How does a small protein grip a surface that mixes exposed aromatic rings with amides and charged side chains? It has to cover the greasy patches while offering the polar groups partners to replace the water they lose. That is the problem posed here by a GNAT superfamily N-acetyltransferase from Hyphomicrobiales, and the binder is a 90-residue minibinder. All structures here are computed, so every effect on binding is a prediction and not a measurement.

The target sequence, possibly one domain of the protein: MKIRAAIPAEKDQICNVLRRSIAELCTADHAGDPTRLDPWLFNKTPENVLAWMNDPTARMLVAVDGTTILGIGSANASGEITLNYVSPDARFRGVSKAILGELENYLREQGNNLSKLTSTSTAHGFYKACGYRDSGPAQKHRQINTQPMEKQL

The starting binder: SKEAEEKIKEIEELLEEARELLEESEGELRERVEEMIEDFEKAKEAYESGNNNYFPFGMTAKELLEFAKEDLRRLKREAREERREERRER

The binder meets the target with its second and third helices and the loop between them. From that loop, F57 lies against target P39, W40, H141, R142 and I144. Each trial makes one or more swaps in the working design, the best binder so far, and is compared with it.

What happens with G58N, which gives a loop glycine an amide side chain?

Result: Predicted affinity is about the same, and the swap is set aside. Position 58 keeps its backbone hydrogen bond to target N43, the asparagine reaches target T82 and L83, and binder F57 gains a backbone bond to N43. These additions bring no clear benefit here.

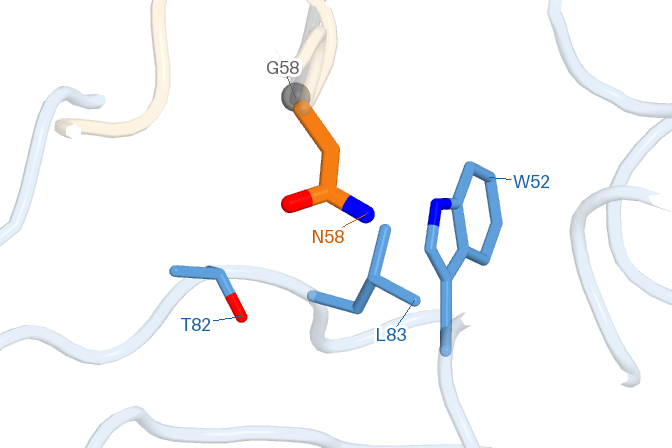
G58N beside target W52, T82 and L83, with the old side chain gray, the new one orange and the target's residues blue. Throughout, dashed lines are the polar contacts of just the one model drawn; the discussion ignores those that don't recur across predictions.

What does M59Y do at the next loop position?

Result: The swap is predicted to strengthen binding and joins the working design. Methionine rests on target F42 and N43. Tyrosine does too, and adds a hydrogen bond to the backbone of target P39. A ring tipped with a hydroxyl probably suits this spot because it can pack and bond at once.

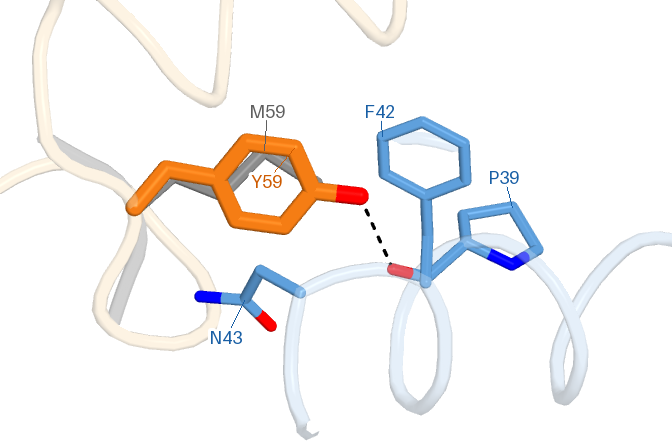
M59Y with target P39, F42 and N43.

How does Y54R, from aromatic to positively charged, affect the loop?

Result: Predicted affinity rises, and R54 is carried forward. Tyrosine packs against target E80 and T82. Arginine stays against T82 and makes a backbone hydrogen bond with E80, while binder E35 gains a bond to the backbone of target R142. A positive charge near E80 may help, though no salt bridge to it appears.

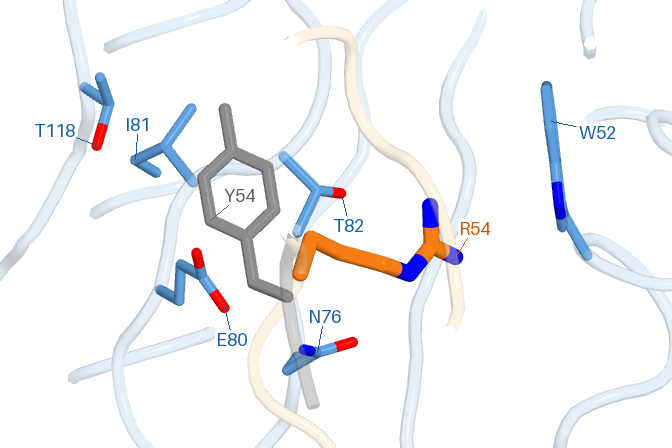
Y54R among target W52, N76, E80, I81, T82 and T118.

What follows from the loop pair N52F/R54Q?

Result: The modelled interface deteriorates, so neither swap is kept. Binder N52 has a backbone hydrogen bond with target N76, whereas phenylalanine finds no steady partner. Glutamine touches target E80 but loses the bond to it and the contact with T82. Binder E35 also loses its salt bridge and hydrogen bond to target R142. Either swap could be responsible.

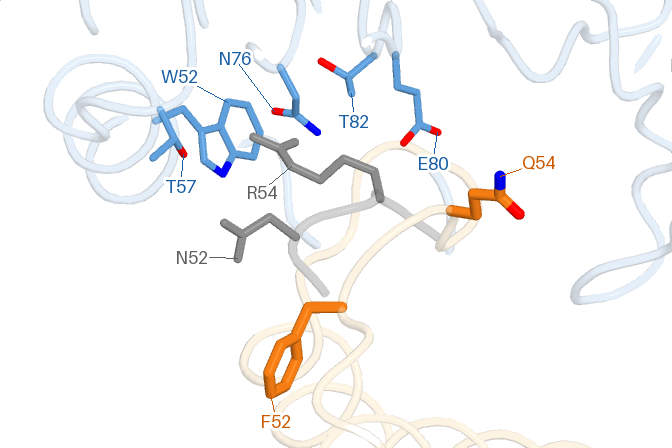
N52F/R54Q with target W52, T57, N76, E80 and T82.

What is the effect of E66G, in the third helix?

Result: The design is less likely to bind, by the model, and E66 stays. Glutamate leans on target F42, which glycine hardly reaches. Even a charged side chain has carbon atoms that can cover a ring, and losing that cover may be the cost. Glycine also tends to destabilize helices.

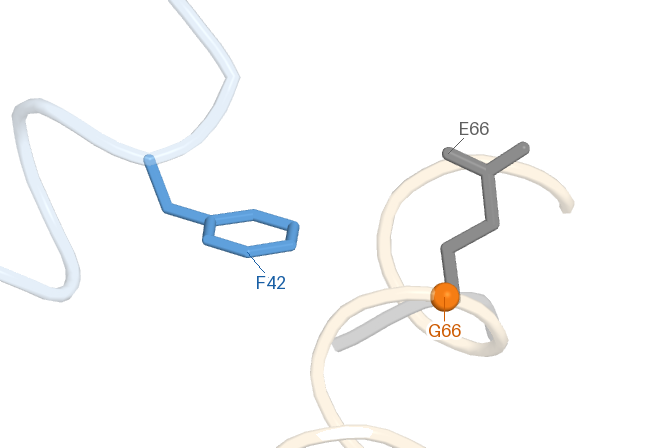
E66G next to target F42.

How do two amides, R54N/F67Q, fare together?

Result: Predicted affinity falls sharply, and the pair is dropped. Asparagine retains the backbone bond with target E80 but leaves T82. Binder F67 packs on target P39, F42 and R142; glutamine still touches P39 and F42, and hydrogen bonds to R142 and the P39 backbone. Meanwhile, binder E35 loses its bonds to R142 and binder F57 comes away from P39. The new polar contacts may be a poor trade for an aromatic ring, but the swaps' shares cannot be separated.

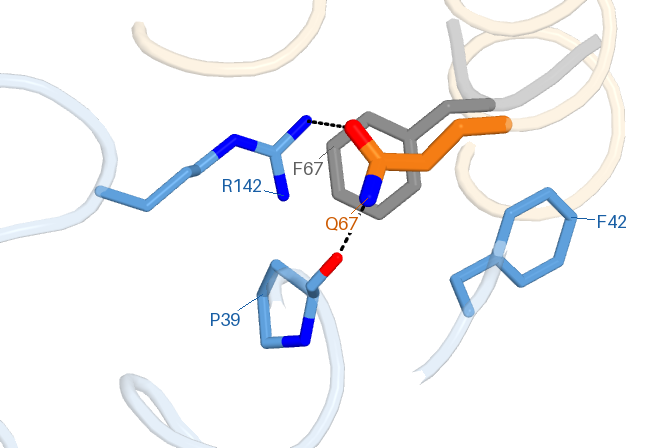
The F67Q swap with target P39, F42 and R142.

What about F67Y, which adds a hydroxyl to that ring?

Result: The modelled interface is essentially unchanged, and F67 remains. Tyrosine sits against the same target residues, P39, F42 and R142, without forming a hydrogen bond. The shared ring seems to do the work.

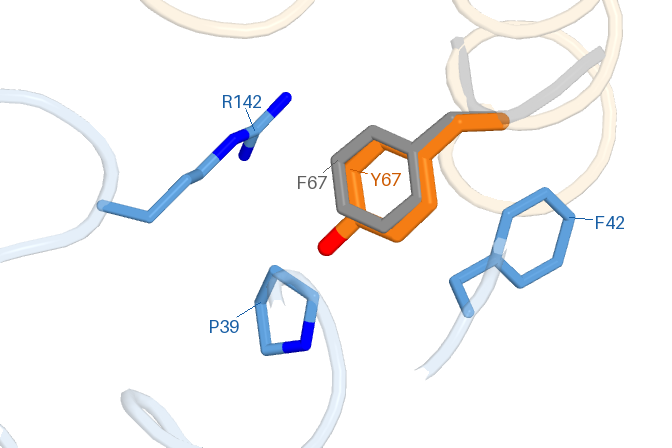
F67Y with target P39, F42 and R142.

What does D39H do in the second helix?

Result: It is predicted to weaken binding greatly and is discarded. Binder D39 forms a salt bridge with target R142. Histidine, which has no negative charge, rests on target H141 instead. The binder shifts its pose, and its F57 loses the backbone bond to target N43. The charge pair may help hold the whole binder in register.

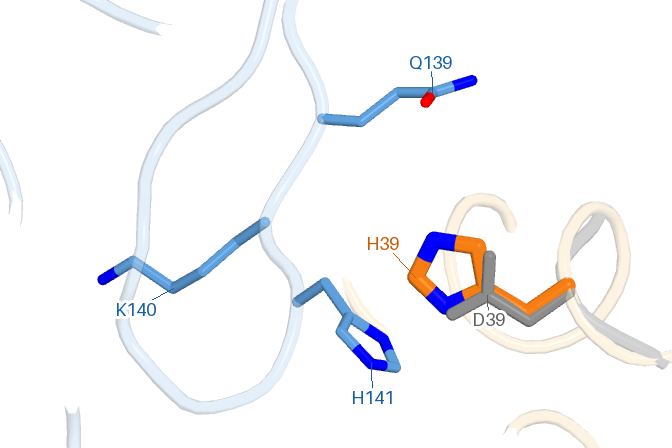
D39H near target Q139, K140 and H141, with the old binder laid onto the new pose.

And D39E, which lengthens the same side chain?

Result: Predicted affinity holds level, so the working design keeps D39. Glutamate makes the same salt bridge to target R142. Set beside the histidine result, this suggests that charge matters more here than exact length.

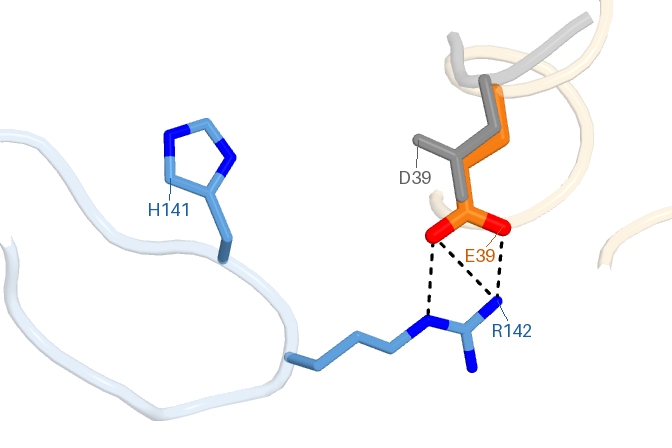
D39E with target H141 and R142.

What happens when R54A trims the loop arginine to a methyl group?

Result: The modelled interface deteriorates, and R54 is retained. Alanine touches target E80 but gives up the backbone bond and the packing on T82. Binder E35 again loses its bonds to target R142. This single swap shows that position 54 matters by itself. Since the bulky tyrosine also scores below arginine, length and positive charge together are a plausible explanation.

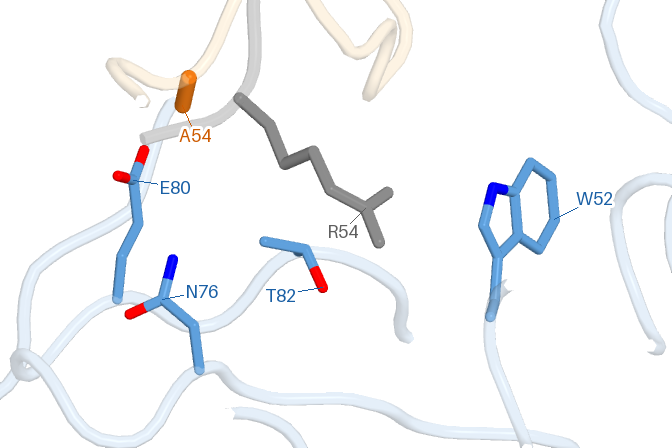
R54A with target W52, N76, E80 and T82.

How does the loop respond to P56G?

Result: Predicted affinity falls, and the proline stays. Its ring packs against target H141, which glycine only grazes, and binder R54 loses its backbone bond with target E80. Proline restricts a backbone while glycine frees it, so a looser loop may add to the cost of the lost packing.

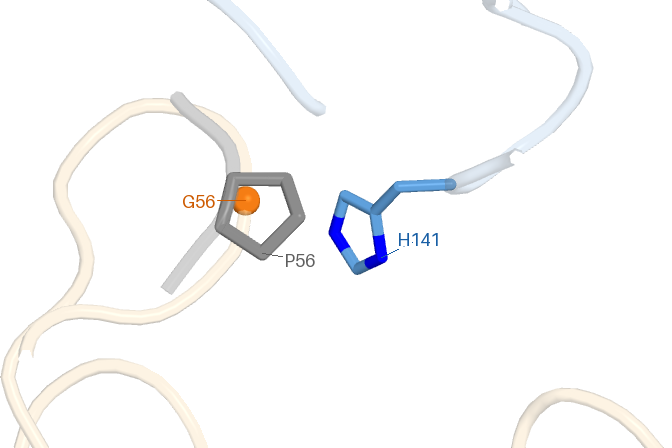
P56G beside target H141.

What comes of E63I, a nonpolar swap in the third helix?

Result: The design is far less likely to bind, by the model, and is not kept. Binder E63 hydrogen bonds to target N43 and W52 and packs against them and N48. With isoleucine, no reliable pose emerges, so there are no new contacts to interpret. Its side chain cannot accept hydrogen bonds from an amide or an indole, which may explain the loss.

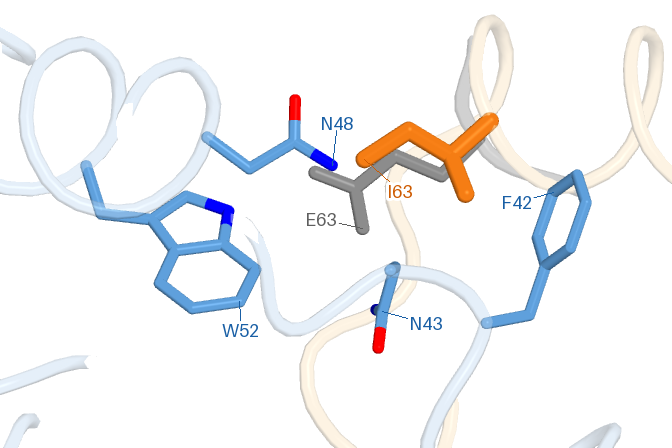
E63I with target F42, N43, N48 and W52.

What does N52S do on its own in the loop?

Result: The modelled interface is about as good as before, and binder N52 remains. Serine loses the backbone bond with target N76 and scarcely touches it, while binder E35 loses its hydrogen bond to the backbone of target R142. Neither bond appears essential.

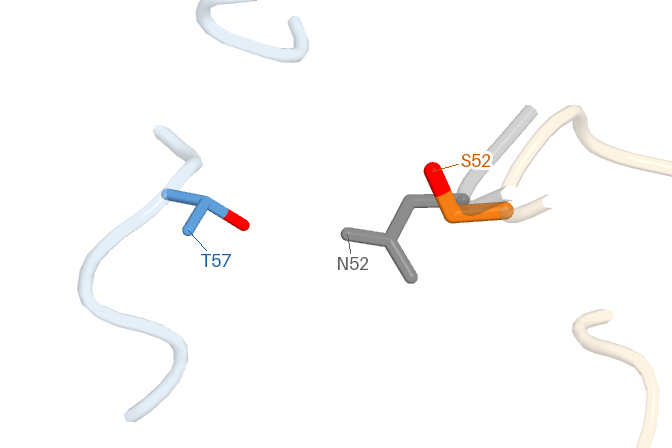
N52S near target T57.

How does E63Y, offering a ring and a hydroxyl, compare with glutamate?

Result: Predicted affinity drops steeply, and E63 stays. Tyrosine bonds to target W52 and packs on N48 but loses N43. Elsewhere, the hydrogen bonds from binder E35 to target R142 and binder R54 to target E80 disappear, as does F57's contact with target P39. Together with isoleucine, this suggests a need for a slim acceptor that engages both N43 and W52.

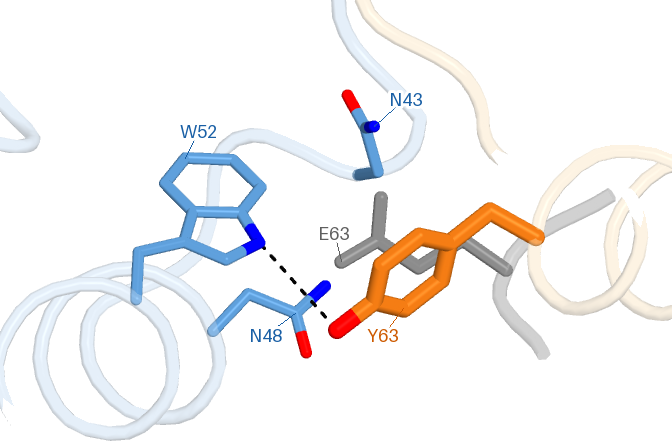
E63Y with target N43, N48 and W52.

What does G58N do now that R54 and Y59 are present?

Result: This time it is predicted to strengthen binding, and it enters the working design. Asparagine keeps the backbone bond to target N43 and packs on L83. Binder R54 exchanges its bond with target E80 for a salt bridge to target D55, while binder F57 leaves target P39. The earlier G58N design had no arginine to make that bridge, so the benefit may depend on the neighbors.

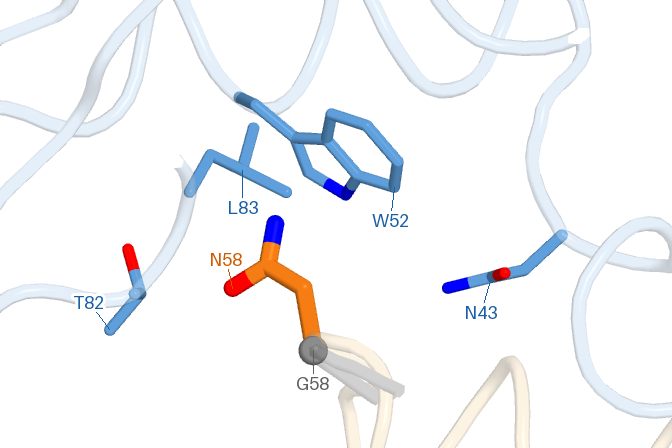
G58N with target N43, W52, T82 and L83.

What is the effect of L22K/A68L, in the first and third helices?

Result: The modelled interface improves, and both swaps are carried forward. Neither leucine nor lysine at binder position 22 has a steady target contact. At 68, alanine has none and leucine only brushes target R142. The contacts do not explain the gain, and neither swap can be credited alone.

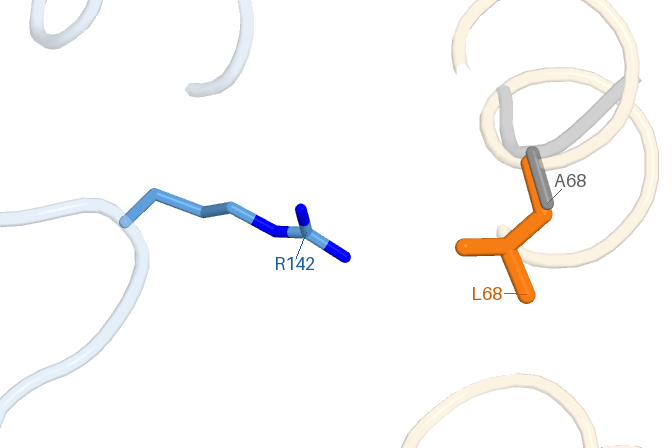
The A68L swap near target R142.

What happens when E70K reverses a charge in the third helix?

Result: Predicted affinity hardly moves, and E70 is retained. Glutamate rests on target F42, while lysine makes only glancing contact. Neither the charge nor this bit of packing seems critical.

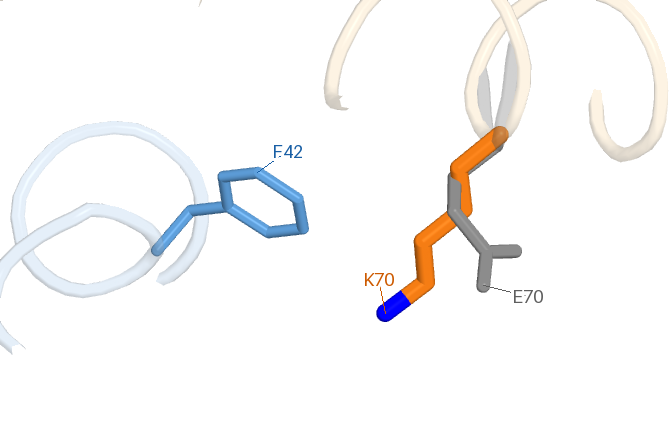
E70K beside target F42.

How does the pair Y59L/E70W, in the loop and third helix, fare?

Result: It is predicted to weaken binding severely and is rejected. Leucine still touches target N43 but loses tyrosine's packing on F42 and its bond to the P39 backbone. Tryptophan lies on target D38 and F42, and binder F57 gains contact with target P39 and H141. However, binder R54 loses its bridge to target D55, N58 leaves target L83, and E63 leaves target N48. Losing tyrosine is a plausible cause, given the earlier M59Y result, but the bulky tryptophan may contribute.

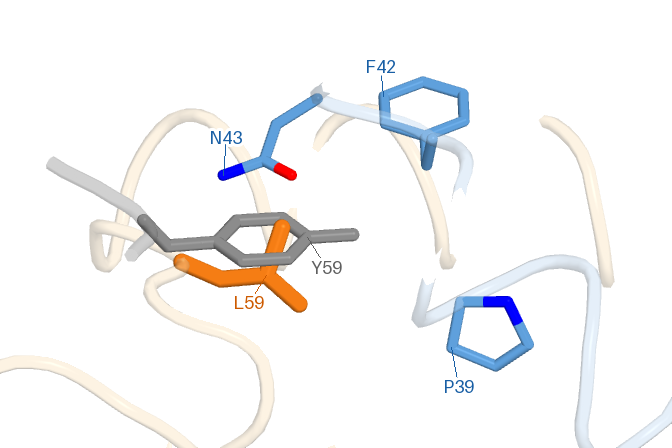
The Y59L swap with target P39, F42 and N43.

The best design overall carries L22K/Y54R/G58N/M59Y/A68L. Its modelled interface is confident, and it is predicted to bind far better than the starting binder.

Its sequence: SKEAEEKIKEIEELLEEARELKEESEGELRERVEEMIEDFEKAKEAYESGNNNRFPFNYTAKELLEFLKEDLRRLKREAREERREERRER

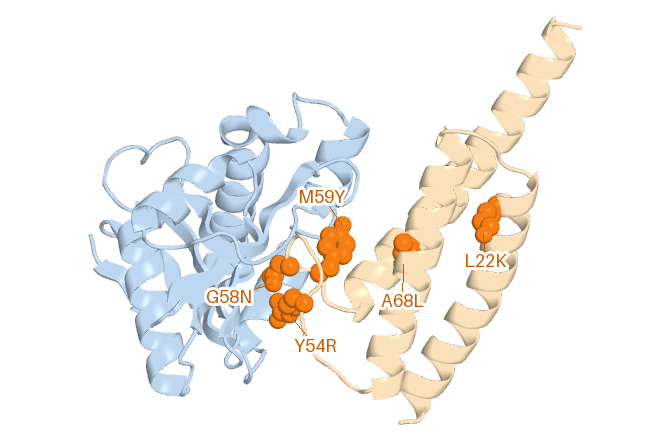
The final complex, with the target pale blue, the binder pale orange and side chains that differ from the start as orange spheres.

What, then, does this target want from a binder? The predictions favor glutamate at binder position 63, accepting hydrogen bonds from target N43 and W52, and either acid at 39, paired with target R142. Binder E35 and D71 also form salt bridges with that arginine, though neither is varied. Around target P39 and F42, the model favors tyrosine at 59 and side-chain cover from E66, and accepts phenylalanine or tyrosine at 67.

In the loop, the predictions favor arginine at 54, proline at 56 against target H141, and asparagine at 58 once R54 and Y59 are in place. Binder F57, never swapped, packs on target W40 and I144 and bonds through its backbone to N43 and K44. K22 and L68 are favored as a pair, for unclear reasons, while serine at 52 and lysine at 70 are tolerated. By the model, the things to avoid are removing the negative charge at 39, putting isoleucine or tyrosine at 63, cutting 54 back to alanine, and placing glycine at 56 or 66.